# Side-chain swaps in an antibody Fv against MbtL

The target was the acyl carrier protein MbtL from Mycobacteriales.

Target sequence: MSTEVAEKLEKILRGELAVSANEITRDKLLIDDLGLDSVGFALGLVLIEEQFGVTLTEDQLLVCDSFGDLVDIVSAGQATASSEATSALAE

Starting Fv, numbered sequentially along each chain: VH: EVQLVESGGGLVKPGGSLRLSCAASGFTFKYDNMHWVRQAPGKGLEWVSSINALGSRYYYADSVKGRFTISRDNSGNSLFLQMNSLRVEDTAVYYCARTRPTEDPGGGLVLIMNWGQGTLVTVSS VL: QSVLTQTPSASGTPGQRVTISCSGSRSNIGGRRAYWFQQFPGAAPQLLIYRNNNRASGVPARFSGSKSDTSASLAISGLRSEDEAHYYCAARDSSTNQYVFGGGTKVTVL

The two are predicted to dock like this:
């Protein structure tokens, strides 16, 4: 789960957000190491919603310091969505 | 007005424990990364620990790993540092600091940072 | 013991330019961003420069930062008596993902 999320997020960063870092590890800083700016965060919000079905606010994305923080918040959002769908079916 | 107010410092013997608190007001605490930075008397700044806004990731200086624990209570707007097995070299003023990337009205990213006034920890026989 | 190397002092007369250097490594200044803090006697530090060359809010334009290779520099143009303070560089070190500081430079205005 987290490995698959990390791989998809790396593709988004390298592709649509044009990040050119040699390695994108969990400890890489989104702003300082990977060079994201306000446009990058805004576009990232849209792409995460499209590719993971997870709705994040700008505030939630901006609290992410590292790539690992981003992986974790997206993974948590997927788990919550799955749990909510399961509960709705049980009614 | 942004305020960060540290408390819990004092005199303690080597091997003792203290718990530092930092009360935050004037900003939305849950969106900020938080830090403890210390300064021994007459010495420079030393980063001690950091915790992200969610409280899900935290870091420690090698000099305090295994002895200090950072935590936060976002509903109570508070940051904490539990200090165990204190040593004489832990004597310092301990500062609470916050950082937040935010958008400038012109569309750029800026870094907001504020410091408290510090609380003194003295470790002495 | 500081991870980043700064000389302990620098001085100048009013109006002069003072430059403070901060020497690091590829794992900190070289691969990451440099930060500068100003600390007046008896006060908490304050952010001066972030991400190499950006001035914090309210910082006069006579303060400027730069980075080259594994070193960072802070320049104070038009030195004033109120610039007398300690100046610290910092960066996040990639090996530990922790902040590291220089030992500080005391700027004296003659």
């Amino acid at each position: 789960m987290s490995t698959e999320v990390a791989e998809k997020l790396e593709k988004i960063l390298r592709g649509e957000l044009a990040v050119s870092a040699n390695e994108i590890t969990r400890d890489k800083l989104l702003i300082d190491d990977l060079g994201l700016d306000s446009v990058g965060f805004a576009l990232g919000l849209v792409l995460i919603e499209e590719q993971f079905g997870v709705t994040l606010t700008e505030d939630q994305l901006l609290v992410c310091d590292s790539f690992g923080d981003l992986v974790d918040i997206v993974s948590a959002g997927q788990a919550t969505a799955s749990s909510e769908a399961t509960s709705a079916l049980a009614e | 007005e942004v305020q960060l107010v540290e408390s819990g410092g004092g005199l303690v013997k080597p091997g003792g424990s203290l718990r530092l608190s930092c009360a935050a007001s004037g900003f939305t605490f849950k969106y900020d990364n938080m830090h403890w930075v210390r300064q021994a008397p007459g010495k420079g700044l030393e980063w001690v620990s950091s915790i992200n806004a969610l409280g899900s990731r935290y870091y420690y200086a090698d000099s305090v790993k295994g002895r200090f624990t950072i935590s936060r209570d976002n509903s109570g707007n508070s940051l904490f540092l539990q200090m165990n097995s204190l040593r004489v070299e832990d004597t310092a003023v301990y500062y609470c600091a916050r950082t937040r990337p935010t958008e400038d009205p012109g569309g750029g990213l800026v870094l907001i940072m504020n410091w408290g006034q510090g609380t003194l920890v003295t470790v002495s026989s | 013991q500081s991870v980043l190397t700064q000389t302990p002092s620098a001085s100048g007369t009013p109006g002069q330019r003072v430059t403070i250097s901060c020497s690091g490594s590829r794992s900190n200044i070289g691969g990451r961003r440099a930060y500068w803090f100003q600390q007046f006697p008896g006060a908490a530090p304050q952010l001066l420069i972030y991400r190499n060359n950006n001035r914090a809010s309210g910082v006069p334009a006579r303060f400027s930062g730069s980075k080259s290779d594994t070193s960072a520099s802070l320049a104070i143009s038009g030195l004033r008596s109120e610039d007398e303070a300690h100046y610290y560089c910092a960066a996040r070190d990639s090996s530990t993902n922790q902040y590291v500081f220089g030992g500080g430079t005391k700027v004296t205005v003659l």

All structures and outcomes below were predicted by a model, and none was tested at the bench.

## Mutant 1: heavy R57Q

Heavy Arg57 in CDR-H2 formed salt bridges with target Asp27 and Asp69, close to the like charge of target Arg26. The glutamine mutant ranked worse and was dropped. It could not be placed reliably on the target, but the lost salt bridges probably outweighed any relief of repulsion.

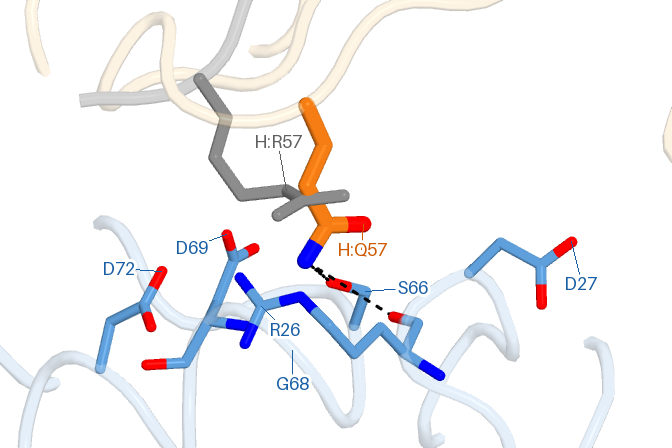
Heavy R57Q, with the old side chain gray, the new one orange and target residues, including Arg26, Asp27 and Asp69, blue. In every panel, a dashed line is a polar contact in that particular model; the text counts only contacts that most of the models share.

## Mutant 2: heavy Y31A; light R32Y, Y35H, R51W

Heavy Tyr31 in CDR-H1 lay against target Asp59 and Val63. In CDR-L1, light Arg32 paired with target Asp33, and light Tyr35 hydrogen-bonded to target Asp32. Light Arg51 in CDR-L2 grazed target Ile31 and Asp32.

This mutant was expected to be a far weaker binder, so the parent sequence stood. Its binding geometry was uncertain, though removing arginines beside an acidic patch plausibly contributed.

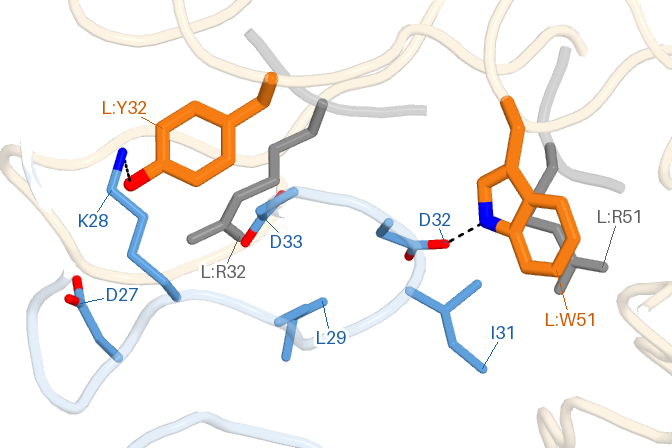
Light R32Y and R51W with target Leu29, Ile31, Asp32 and Asp33.

## Mutant 3: heavy N52H, R57Y, E103K; light R92F

Heavy Asn52 in CDR-H2 hydrogen-bonded to target Asp69, also a partner of heavy Arg57. Heavy Glu103 in CDR-H3 touched target Ser38 near Glu58, while light Arg92 in CDR-L3 contacted target Leu29 and paired with Asp65.

The combination ranked worse and was set aside. No dependable complex emerged. The lost arginine salt bridges may have masked any benefit of a lysine near target Glu58.

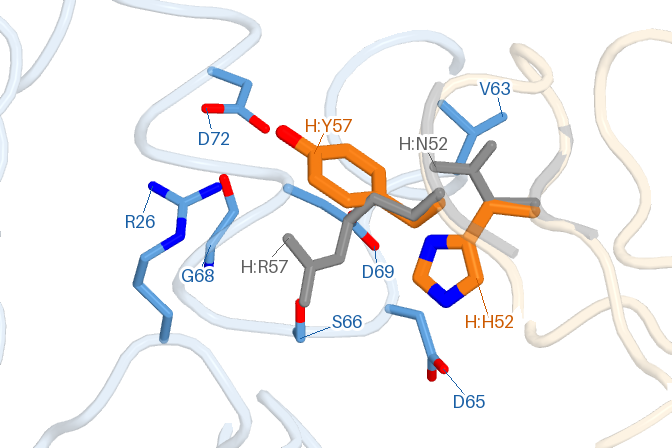
Heavy R57Y and N52H, laid onto the parent's pose, with target Arg26, Asp65 and Asp69.

## Mutant 4: heavy R100W, L109W; light Y35R, R92S

In CDR-H3, heavy Arg100 paired with target Asp59, and heavy Leu109 nestled among target Ile31, Asp37, Ser38 and Phe41. Light Tyr35 and Arg92 engaged target Asp32 and Asp65, respectively.

A weaker binder was expected, and the parent sequence was kept. The new contacts were unresolved. Tryptophan may have been too large for the leucine's niche, although that swap was never isolated.

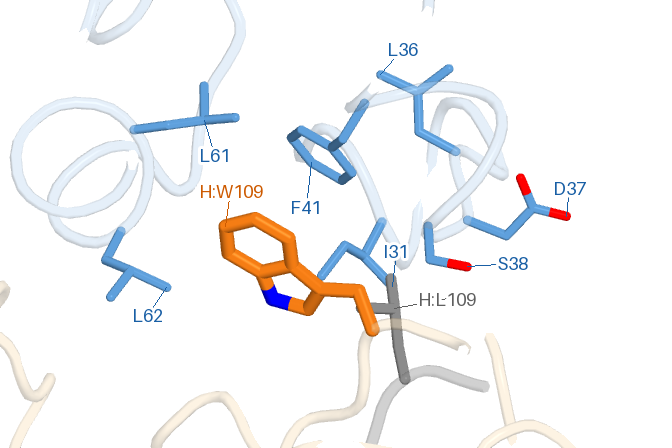
Heavy L109W with target Ile31, Asp37, Ser38 and Phe41.

## Mutant 5: heavy S56T, E103M

Heavy Ser56 in CDR-H2 had no lasting contact, while heavy Glu103 rested on target Ser38 near the like-charged Glu58. The mutant ranked better and became the parent sequence.

Heavy Met103 lay against target Ser38, Glu58 and Leu62, and heavy Thr56 brushed target Asp69. Heavy Pro101 lost its packing against target Ile31. Exchanging a repelled carboxylate for a flexible nonpolar chain was the likeliest benefit, but the two swaps were not separated.

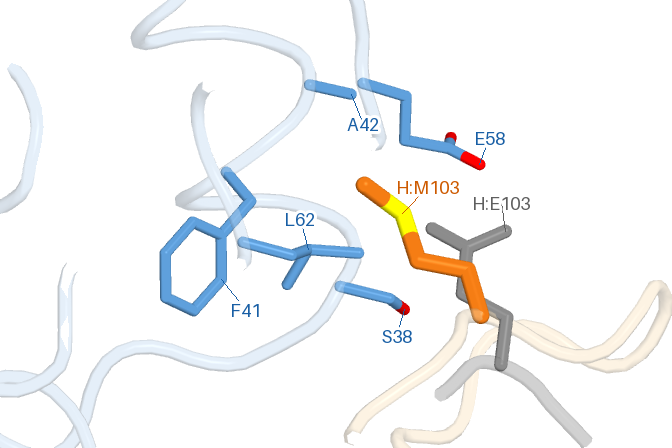
Heavy E103M with target Ser38, Glu58 and Leu62.

## Mutant 6: heavy M103S, L111K; light G31A, Q98G

Heavy Met103 covered target Ser38, Glu58 and Leu62, and light Gly31 in CDR-L1 skimmed target Asp33. Heavy Leu111 in CDR-H3 and light Gln98 in CDR-L3 had no persistent target partners.

These swaps ranked far worse and were discarded. The model gave no trustworthy placement. Serine may have been too short to replace methionine's packing, or lysine may have unsettled the loop.

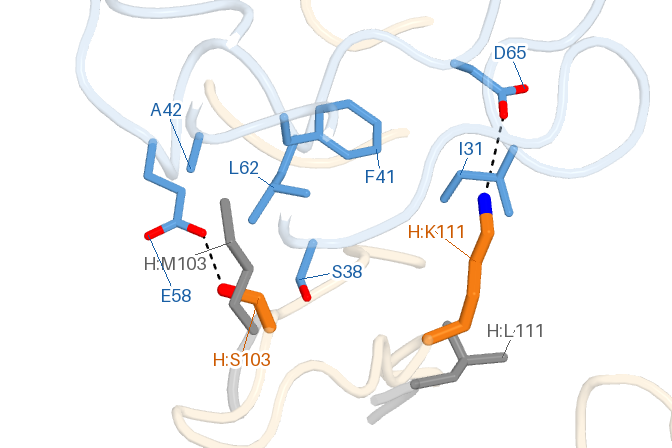
Heavy M103S and L111K with target Ser38, Glu58 and Leu62.

## Mutant 7: heavy Y31D, N52W; light R51Y

In the parent sequence, heavy Tyr31 contacted target Asp59 and Val63, heavy Asn52 only grazed target Asp69, and light Arg51 leaned on target Ile31.

Expected to be a much weaker binder, this mutant went no further. Its orientation was unclear. An aspartate facing target Asp59 and a bulky ring near target Asp69 were both plausible liabilities.

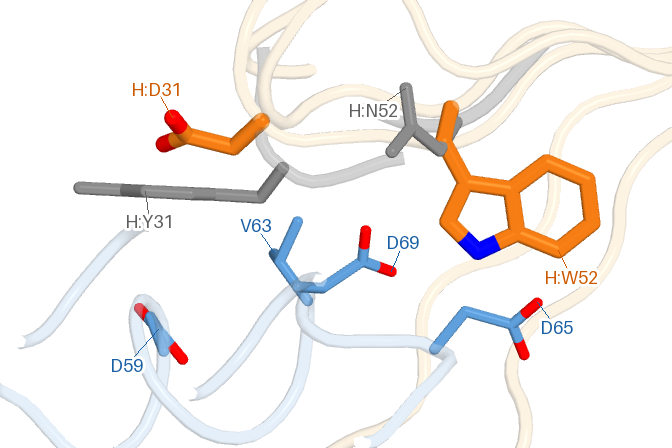
Heavy Y31D and N52W with target Asp59, Val63 and Asp69.

## Mutant 8: heavy G107D, G108F; light N97D

In CDR-H3, the backbone of heavy Gly107 hydrogen-bonded to target Ser38, which heavy Gly108 just reached. Light Asn97 in CDR-L3 bonded to the backbone of target Asp27 and touched Leu29.

The mutant ranked far worse, leaving the parent sequence in place. No reliable structure resulted. The glycines may have allowed a loop shape that larger residues resisted, and the added acids probably suited this acidic surface poorly.

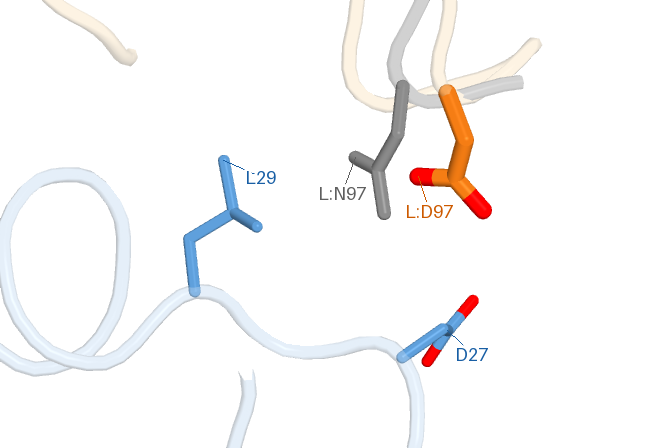
Light N97D, laid onto the parent's pose, with target Asp27 and Leu29.

## Mutant 9: heavy R57N

Heavy Arg57 held a salt bridge to target Asp69 in this parent. With asparagine there, the Fv was expected to be a far weaker binder, and arginine stayed. The complex could not be modelled with confidence. As with glutamine, a neutral amide apparently could not replace a long, positive side chain.

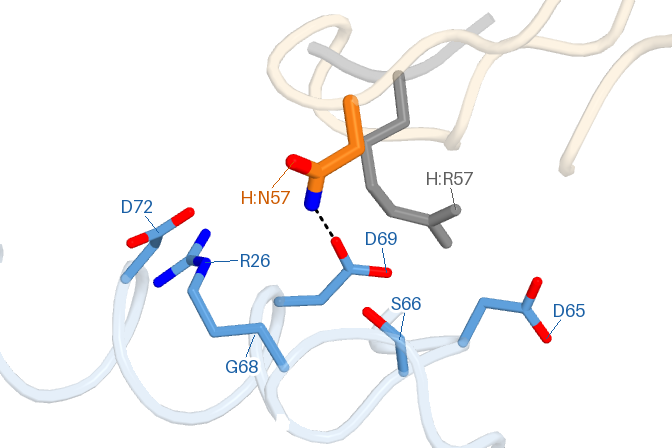
Heavy R57N with target Arg26, Asp65 and Asp69.

## Mutant 10: heavy Y31L, P101T; light R33S

Heavy Tyr31 sat against target Asp59 and Val63, and heavy Pro101 in CDR-H3 grazed target Leu62. Light Arg33 in CDR-L1 bonded to the backbone of target Ile31 and lay along Asp32.

Together the swaps ranked far better, giving a new parent sequence. Heavy Leu31 kept the tyrosine's partners and added target Gln60, light Ser33 hydrogen-bonded to target Asp32, and heavy Thr101 lightly touched target Ile31 and Leu62. Light Asn97 lost its packing with target Leu29. Smaller side chains may have fitted more closely, but no single swap could be credited.

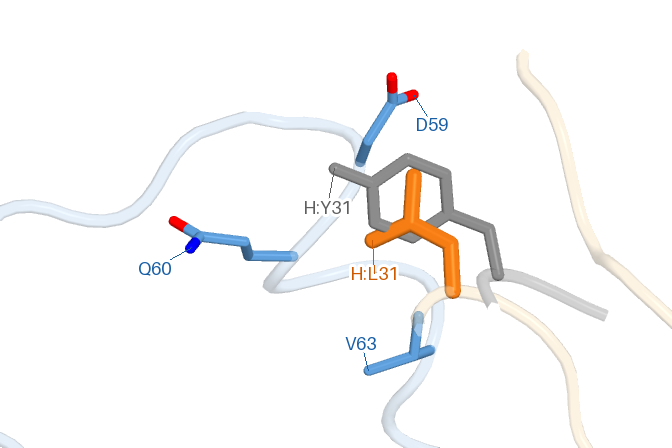
Heavy Y31L with target Asp59, Gln60 and Val63.

## Mutant 11: heavy L54F, M103F; light N97H

Heavy Leu54 in CDR-H2 contacted target Asp72 and Ile73, heavy Met103 met target Ser38, Glu58 and Leu62, and light Asn97 bonded to the backbone of target Asp27. The mutant ranked worse and was not kept.

Heavy Phe54 touched target Val63 and Ile73, heavy Phe103 retained methionine's partners, and light His97 hydrogen-bonded to target Asp27. These contacts did not explain the decline; rigid rings perhaps fitted less well than aliphatic chains.

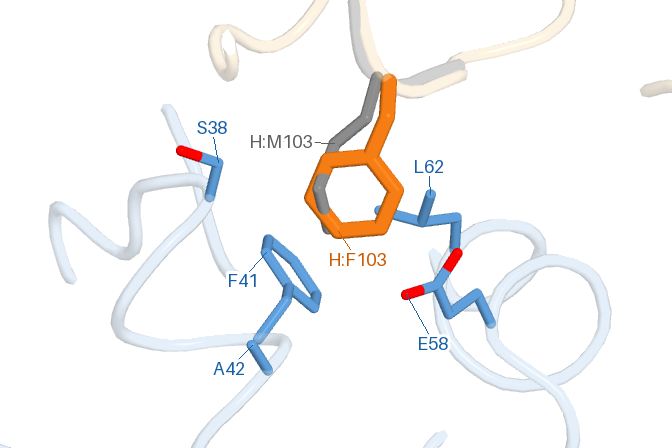
Heavy M103F with target Ser38, Glu58 and Leu62.

## Mutant 12: heavy M113S

Heavy Met113 in CDR-H3 made no sustained contact with the target. The mutant ranked about the same, and the parent sequence was retained. Serine also stayed out of the interface, which probably explained the indifference.

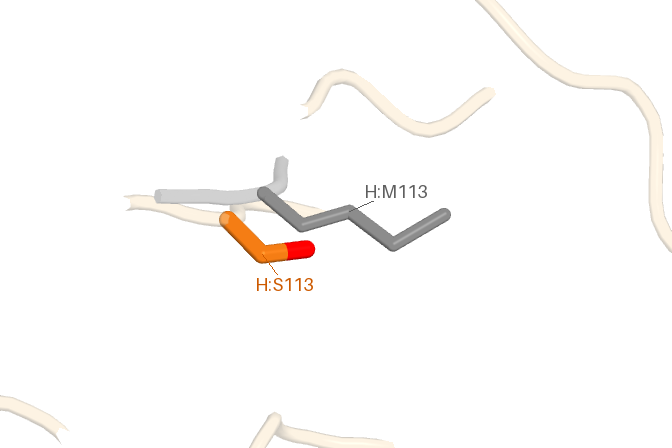
Heavy M113S, with no target residue close enough to draw.

## Mutant 13: light R92L

Light Arg92 rested on target Leu29 and formed a salt bridge with Asp65. Leucine was expected to make a weaker binder and was not adopted.

It scarcely reached target Leu29. Heavy Arg57 switched from target Asp27 to Asp65, heavy Leu54 moved from target Ile73 to Val63, and light Asn97 lost its bond to the target Asp27 backbone. Light Arg92 therefore seemed to hold neighbouring contacts in register as well as supplying charge.

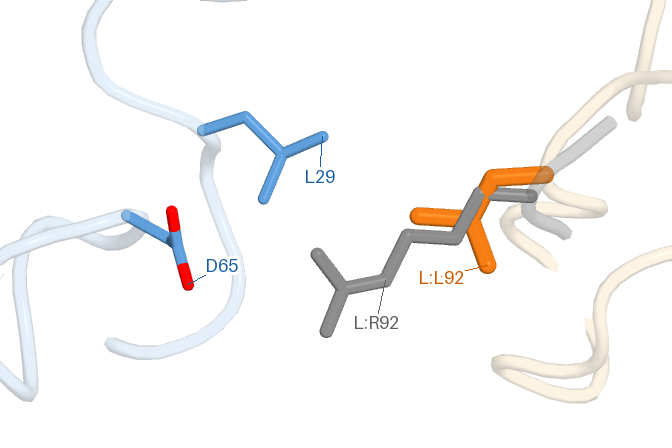
Light R92L with target Leu29 and Asp65.

## Mutant 14: heavy D32N

Heavy Asp32 in CDR-H1 had no stable partner on the target. Its amide counterpart ranked better and entered the parent sequence. Heavy Asn32 made no lasting contact either, so contacts did not explain the gain. Removing a negative charge may have eased longer-range repulsion.

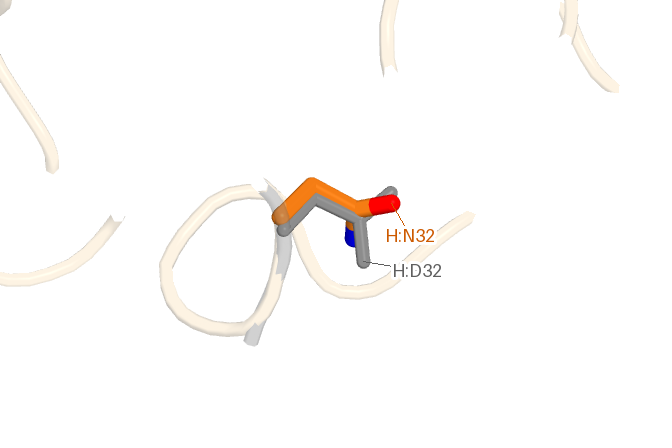
Heavy D32N, with no target residue within drawing distance.

## Mutant 15: heavy R100H, L111Y; light G31A, Q98G

Heavy Arg100 formed a salt bridge with target Asp59, and light Gly31 skimmed target Asp33. Heavy Leu111 and light Gln98 lacked regular target contacts. The mutant was expected to be a stronger binder and was carried forward.

Heavy His100 lay against target Asp59, light Ala31 grazed target Asp32 and Asp33, and heavy Tyr111 and light Gly98 remained unengaged. Heavy Arg57 gained packing against target Arg26 and a bond to its backbone. Light Asn97 settled against target Asp27, while heavy Leu31 lost target Val63.

The benefit may have been indirect, through loop adjustment. Both light swaps had also appeared in mutant 6, suggesting that its decline came from its heavy swaps or its different background.

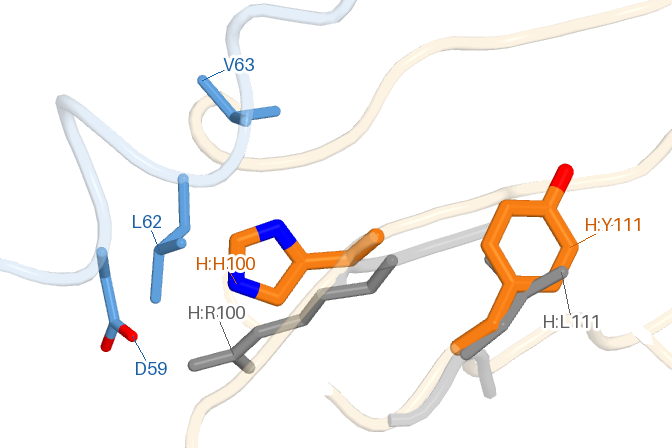
Heavy R100H and L111Y with target Asp59, Leu62 and Val63.

## The resulting Fv

Mutant 15 was the best design overall and ranked far better than the start, with a confidently predicted interface. It carried heavy Y31L, D32N, S56T, R100H, P101T, E103M and L111Y, plus light G31A, R33S and Q98G.

Final sequence: VH: EVQLVESGGGLVKPGGSLRLSCAASGFTFKLNNMHWVRQAPGKGLEWVSSINALGTRYYYADSVKGRFTISRDNSGNSLFLQMNSLRVEDTAVYYCARTHTTMDPGGGLVYIMNWGQGTLVTVSS VL: QSVLTQTPSASGTPGQRVTISCSGSRSNIGARSAYWFQQFPGAAPQLLIYRNNNRASGVPARFSGSKSDTSASLAISGLRSEDEAHYYCAARDSSTNGYVFGGGTKVTVL

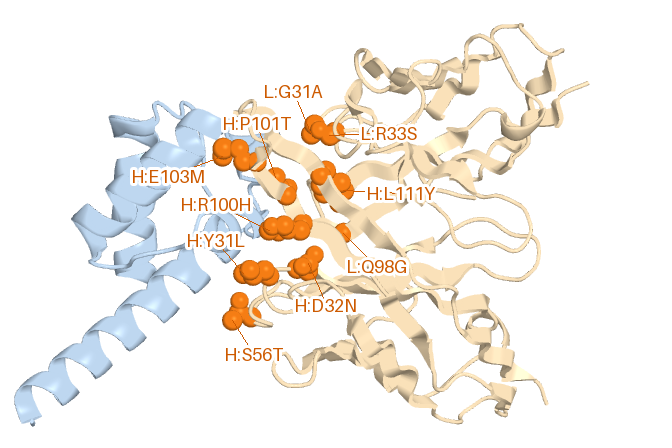
The final complex, with the target pale blue, the binder pale orange and side chains that differ from the start as orange spheres.

## What MbtL wanted from a binder

The predictions favored well-placed positive charge. Single swaps supported heavy Arg57, facing target Asp27 and Asp69, and light Arg92, facing target Asp65. Light Arg32 also kept its bridge to target Asp33. Arginine was not needed everywhere, since better designs had histidine at heavy 100 and a hydrogen-bonding serine at light 33.

Combined swaps pointed, less firmly, to aliphatic side chains at heavy 31, 54, 103 and 109, and to glycines at heavy 107 and 108 beside target Ser38. Polar heavy Asn52 and Thr56 and light Asn97 supplied hydrogen bonds to target Asp69, Asp72 and the Asp27 backbone, respectively.

The predictions disfavored neutral replacements for heavy Arg57 or light Arg92, acidic residues near this acidic face and, more tentatively, bulky rings at heavy 52, 54, 103, 108 and 109.